# Designing a minibinder for the RRP6-like 1 HRDC domain

A phenylalanine on a helix is the landmark of this site on the HRDC domain of Protein RRP6-like 1 from Arabidopsis thaliana. Every structure and binding effect described here is computed, not measured.

Target sequence: NAVQLSIVAGLCEWRDRIARADDESTGYVLPNKTLFDIAKEMPIVVAQLRRLLKSKLPYLERNFDAVISVIRRSMQNAAAF

Starting binder: DGVFTEEDREYLRGFRARLEYLIFNGSRILPISELIAEMKALRRDVERYLRESPVSPIRRAFDLVQTVIEFLEYLRN

Structure prediction before any mutation:
């Protein structure tokens, strides 16, 4: 649905920004599989996001608040349709 | 080593408008297979432009579209 797609786009842009800042690959910052799980589950709080982590993702773990903000903003954009 | 021109910025504005239209309008109207086809058409456009202007912002646009396509295919199973 549009909400999930909005989240995918937002997270992709977030991970591009981080990868550029740190000169890392986007897959290292946030692998597509994890990105898809997040978009599907639509976590709105850090505890829900932390539960989705199956492996160590240092950029995600350091930036939980930023990622939740991206998700919430993406959901607002979709609701405004 | 490409130079990010005003022409490139104009292209990205059009790209973003097309992407948002597909995400917000297309996903409400189109079956998932047709939405995937439209996203693949957008990917082809960006890829063509990227060959002429291989700069980071256009490359990121290609990666974004590719990621959306992969998510749609993931949902379709």
């Amino acid at each position: 649905n549009a909400v999930q797609l909005s989240i995918v786009a937002g997270l992709c842009e977030w991970r591009d920004r981080i990868a550029r800042a740190d000169d890392e690959s986007t897959g290292y910052v946030l692998p597509n599989k994890t990105l898809f799980d997040i978009a599907k589950e639509m976590p709105i709080v850090v505890a829900q996001l932390r539960r989705l982590l199956k492996s160590k993702l240092p950029y995600l773990e350091r930036n939980f608040d930023a990622v939740i903000s991206v998700i919430r903003r993406s959901m607002q954009n979709a609701a405004a349709f | 080593d490409g130079v990010f021109t005003e022409e490139d910025r104009e292209y990205l504005r059009g790209f973003r408008a097309r992407l948002e239209y597909l995400i917000f309008n297309g996903s409400r109207i189109l079956p998932i297979s047709e939405l995937i086809a439209e996203m693949k058409a957008l990917r082809r456009d960006v890829e063509r432009y990227l060959r002429e202007s291989p700069v980071s912002p256009i490359r990121r646009a290609f990666d974004l579209v590719q990621t959306v396509i992969e998510f749609l295919e993931y949902l379709r199973n």

Initially, the binder's helix 3 lies across target Phe36, Leu5 and Val8, while its helix 1 reaches target Ser6, Ala78 and Phe81. Each step makes swaps in the parent sequence, the best binder so far.

## Step 1: M39F, V68I, Y74I

Problem: What do M39F in helix 2 and V68I and Y74I in helix 3 do?

Solution: Predicted affinity is higher, and all three are kept. Binder Ile74 retains tyrosine's contact with target Phe36 but loses target Lys40. Position 68 still grazes target Leu5 and Val8, and position 39 has no steady partner. These contacts do not explain the gain.

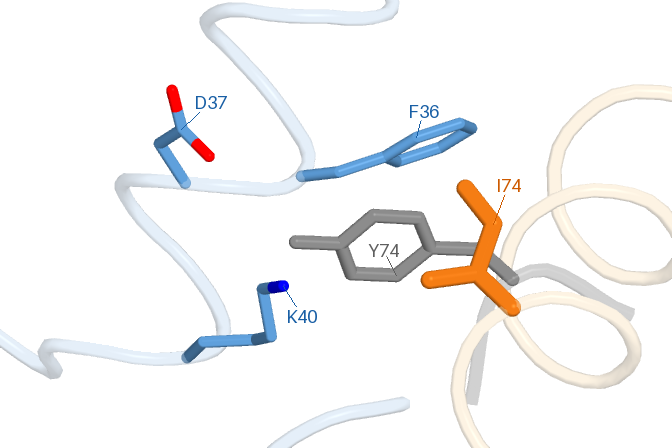
Y74I beside target Phe36, Asp37 and Lys40, with the old side chain gray, the new one orange and target residues blue. Throughout, dashed lines are the polar contacts of just the one model drawn; a bond that most other predictions lack is treated as absent in the text.

## Step 2: R28T, R60E, F71W

Problem: How does the binder fare with R28T in helix 1 and R60E and F71W in helix 3?

Solution: It is predicted to bind far worse, so the parent sequence stays. Binder Arg28 had hydrogen-bonded to the target backbone, Arg60 had met target Asp16 and Arg20, and Phe71 had nestled among target Leu5, Val8 and Phe36. No reliable pose remains. Tryptophan may be too bulky there, but no swap is isolated.

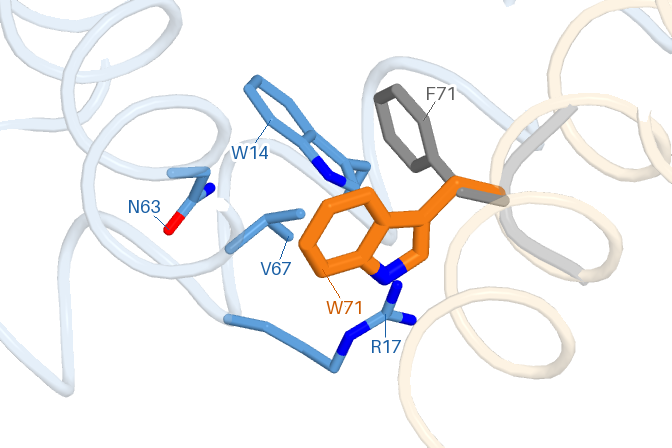
F71W near target Trp14, Arg17 and Asn63, with the old binder laid onto the new pose.

## Step 3: I23Y, I74Q

Problem: What follows from pairing I23Y in helix 1 with I74Q?

Solution: This is a poorer predicted binder and is dropped. Binder Tyr23 keeps target Leu5 and adds Ser6, while Gln74 still meets target Phe36. However, binder Phe24 leaves target Ser6 and binder Arg28 loses its backbone hydrogen bonds, suggesting that helix 1 shifts.

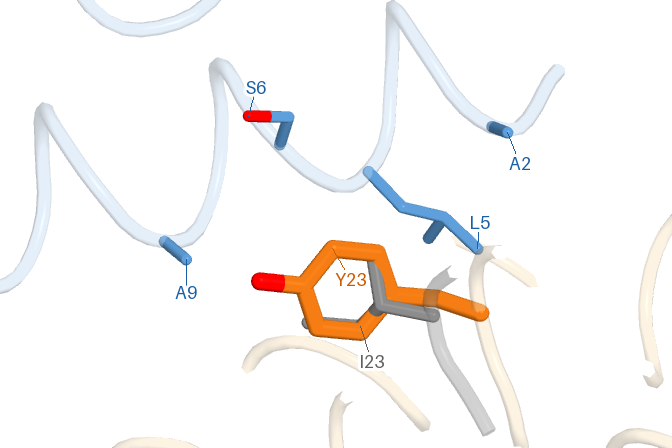
I23Y with target Ala2, Leu5, Ser6 and Ala9.

## Step 4: L35V, T67W

Problem: What happens with L35V in helix 2 and T67W in helix 3?

Solution: Predicted affinity is much lower, and neither is kept. Binder Leu35 had only brushed target Leu5, whereas Thr67 had rested against target Cys12 and Phe36. The binder can no longer be placed confidently, perhaps because tryptophan overfills threonine's space.

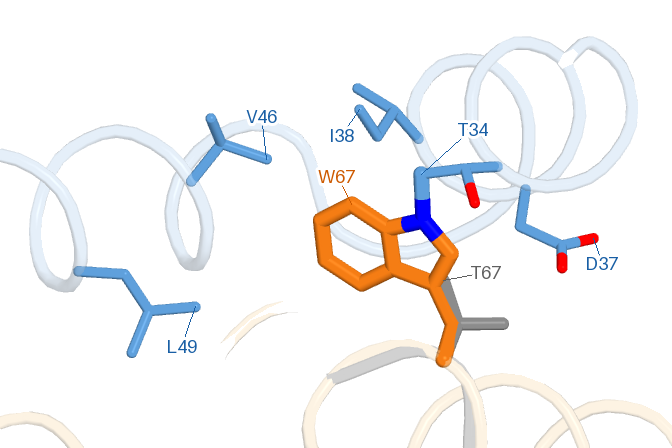
T67W near target Thr34, Asp37 and Ile38, with the old binder overlaid on the new pose.

## Step 5: E38A, F62Y

Problem: Do E38A in helix 2 and F62Y in helix 3 matter?

Solution: They give a better predicted binder, which becomes the parent sequence. Neither position steadily touches the target before or after, so the cause is unclear.

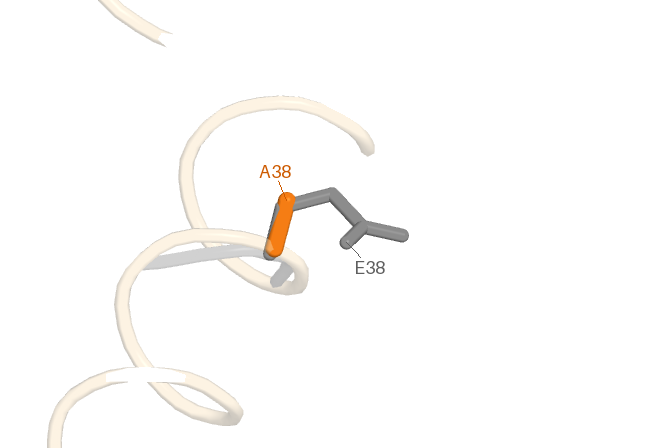
E38A, with no target residue near enough to draw.

## Step 6: V3P, L75E

Problem: What comes of V3P in a loop and L75E in helix 3?

Solution: Predicted affinity is slightly higher, and both carry forward. Binder Leu75 had skimmed target Gln4 and Lys40, whereas negatively charged Glu75 forms a salt bridge with that lysine. This plausibly helps, though Pro3, off the interface, may contribute.

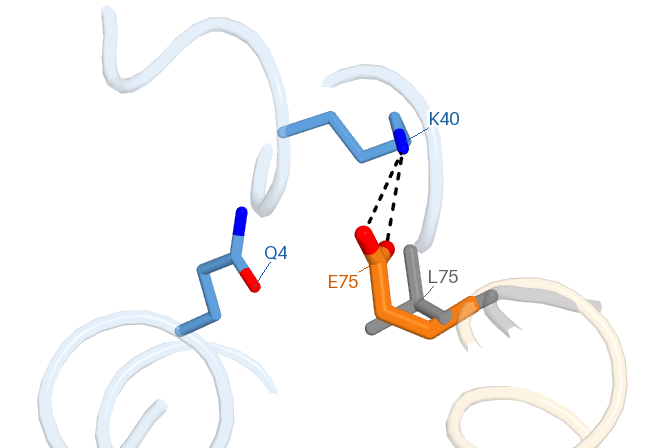
L75E with target Gln4 and Lys40.

## Step 7: T67V, F71Q

Problem: How does the design respond to T67V with F71Q?

Solution: It is predicted to bind worse and is set aside. In a changed pose, binder Val67 keeps target Cys12 but loses Phe36 and the hydrogen bond to Arg15. Binder Gln71 abandons phenylalanine's hydrophobic patch and hydrogen-bonds to target Arg15, Thr26 and Asn32. These polar contacts apparently cannot replace the lost packing.

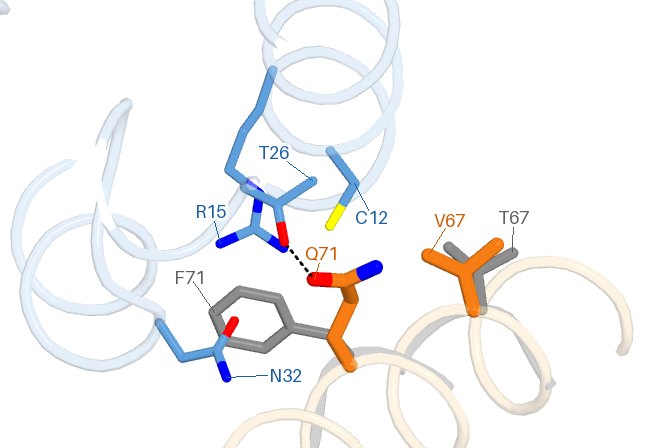
F71Q and T67V with target Cys12, Arg15, Thr26 and Asn32, the old binder laid onto the new pose.

## Step 8: N25V

Problem: What does N25V in helix 1 do alone?

Solution: The design is predicted to bind better, so Val25 joins the parent sequence. Neither asparagine nor valine makes lasting target contact, which suggests an indirect effect.

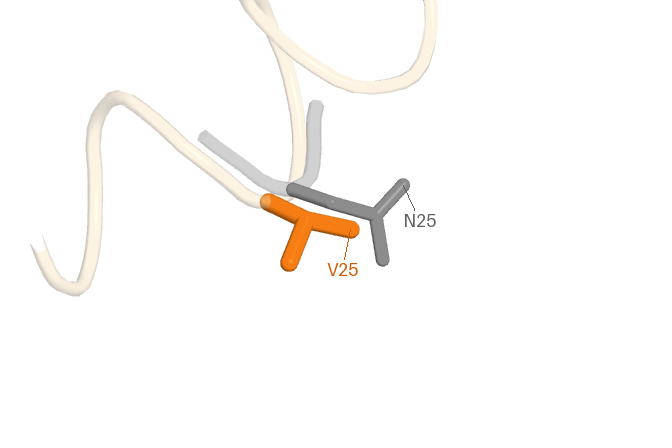
N25V, with no target residue within drawing range.

## Step 9: L22A, I58V

Problem: What if L22A and I58V shorten side chains in helices 1 and 3?

Solution: Predicted affinity is about the same, and the parent sequence stands. Neither position engages the target before or after, although binder Ile23 loses touch with target Ser6.

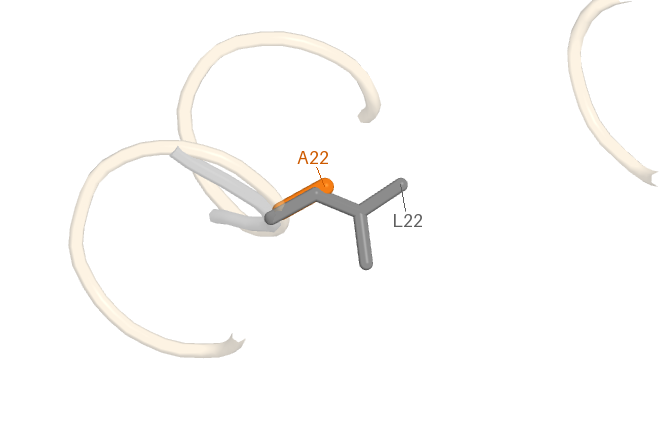
L22A, with no target residue close enough to show.

## Step 10: R28Y, E75S

Problem: What is the effect of R28Y with E75S?

Solution: The result is a far poorer predicted binder and is discarded. Binder Tyr28 keeps target Ala2 but lacks arginine's hydrogen bond to the backbone of target Ala78. Binder Ser75 hardly reaches target Lys40, which Glu75 had lain against, and binder Phe24 loses target Asn77. Loosening both helices may explain the drop.

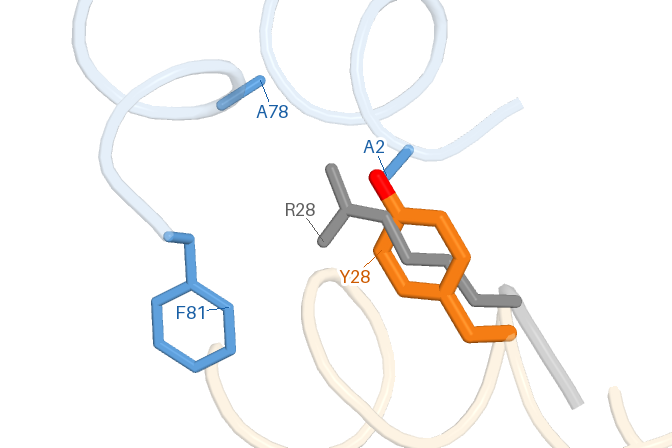
R28Y with target Ala2, Ala78 and Phe81.

## Step 11: E20D, F24L, T67V

Problem: How do E20D and F24L in helix 1 combine with T67V?

Solution: The design is predicted to bind about equally well and is not adopted. Binder Leu24 holds target Ala78 and Phe81 but gives up Ser6 and Asn77. Binder position 20 stays off the interface, and Val67, similar in size to threonine, keeps target Cys12 and Phe36. That makes F71Q the likelier cause of the loss in step 7.

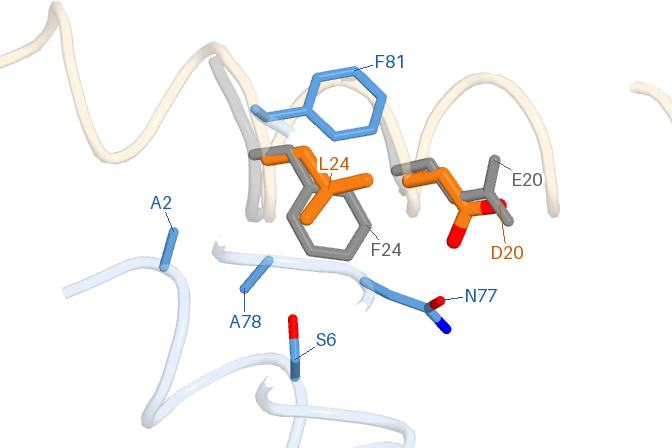
F24L and E20D with target Ser6, Asn77, Ala78 and Phe81.

## Step 12: S27Y, L64R

Problem: What results from S27Y in helix 1 and L64R in helix 3?

Solution: Predicted affinity is far lower, so both are dropped. Binder Tyr27 presses against target Asn1, Ala2 and Leu5, which serine only grazed, and hydrogen-bonds to the Asn1 backbone. Binder Arg64 keeps target Cys12 but trades Ala9 for a salt bridge with Asp16. Meanwhile, binder Ile23 slips from target Leu5 and Ser6 to Ala9. The new contacts may cost more valuable packing.

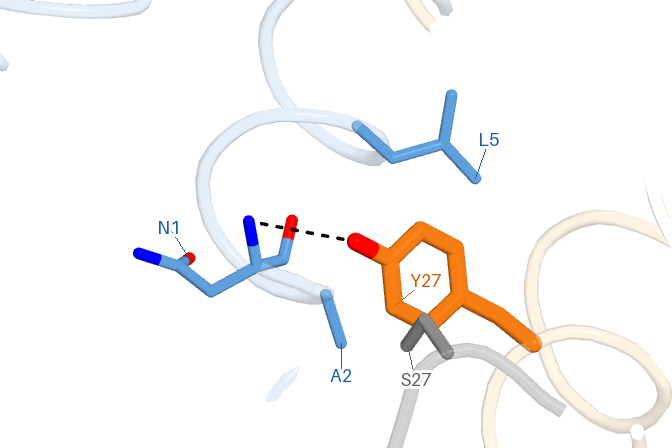
S27Y with target Asn1, Ala2 and Leu5.

## Step 13: I23M, F39Q

Problem: Where do I23M and F39Q leave the design?

Solution: It is a poorer predicted binder, and the parent sequence remains. Binder Met23 keeps target Leu5 but exchanges Ser6 for Ala9, and Gln39 loses phenylalanine's faint touch on that leucine. Binder Arg28 also lets go of target Ala2 and Ala78, again suggesting a disturbed helix 1.

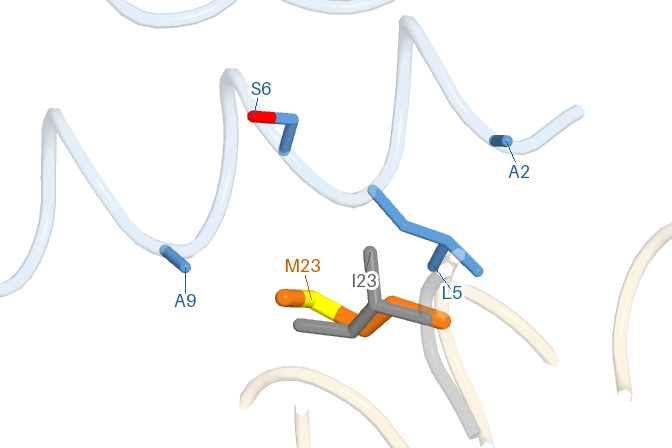
I23M with target Ala2, Leu5, Ser6 and Ala9.

## Step 14: F24Y, R60D, I74W

Problem: What is the net effect of F24Y, R60D and I74W?

Solution: Predicted affinity is essentially unchanged, and none is kept. Binder Tyr24 adds a hydrogen bond to target Ser6, and Trp74 reaches target Lys40 as well as Phe36. Binder Asp60 replaces a like-charge pairing with target Arg20 by a salt bridge, but now shares the charge of nearby target Asp16. Gains and costs may cancel.

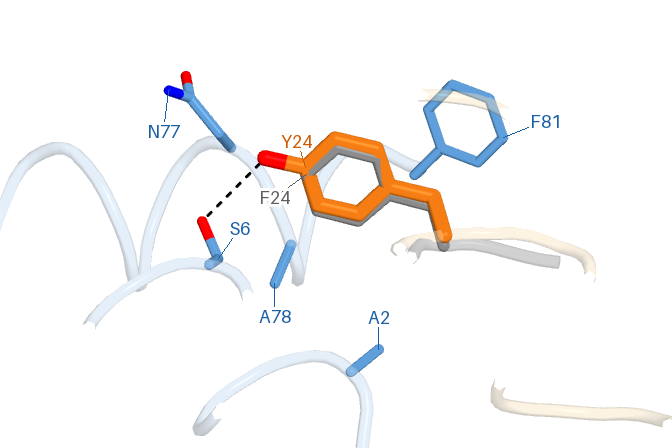
F24Y with target Ser6, Asn77, Ala78 and Phe81.

## Step 15: I23W, R60E

Problem: What happens when I23W accompanies R60E?

Solution: The design is predicted to bind much worse and is rejected. Binder Ile23 had touched target Leu5 and Ser6, and Arg60 target Asp16 and Arg20, but now no trustworthy pose emerges. Bulk at position 23 is a plausible cause, although R60E also accompanies the lost pose in step 2.

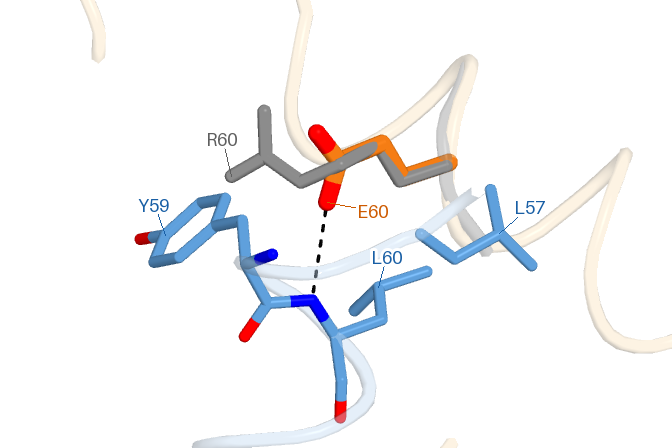
R60E near target Leu57, Tyr59 and Leu60, with the old binder overlaid on the new pose.

## The resulting design

The best design comes from step 8 and carries V3P, N25V, E38A, M39F, F62Y, V68I, Y74I and L75E. It is predicted to bind far better than the start, with moderate confidence in its modelled interface.

Final binder: DGPFTEEDREYLRGFRARLEYLIFVGSRILPISELIAAFKALRRDVERYLRESPVSPIRRAYDLVQTIIEFLEIERN

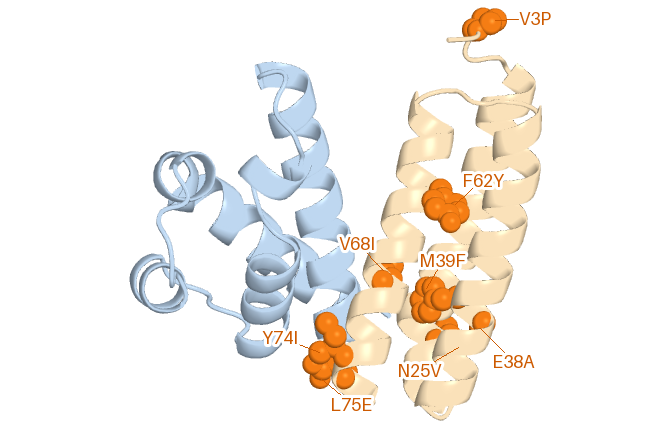
The final complex, with the target pale blue, the binder pale orange and side chains changed from the start as orange spheres.

## What this target wants

The predictions favor a hydrophobic face on binder helix 3: Phe71 among target Leu5, Val8 and Phe36, Leu64 against target Ala9 and Cys12, a compact threonine or valine at 67, and a nonpolar residue such as isoleucine at 74. Glutamate at 75 appears to suit target Lys40, though its salt bridge does not persist in the final model.

On binder helix 1, they favor Ile23 against target Leu5, an aromatic or leucine at 24 against target Ala78 and Phe81, and Arg28 hydrogen-bonding to the target backbone. Some gains, including that of Val25, arise away from the interface.

The predictions argue against tryptophan at binder positions 23, 67 or 71, tyrosine or methionine at 23, glutamine at 71, arginine at 64, and replacing Arg28. Each of these swaps comes with others, so its individual harm is an inference.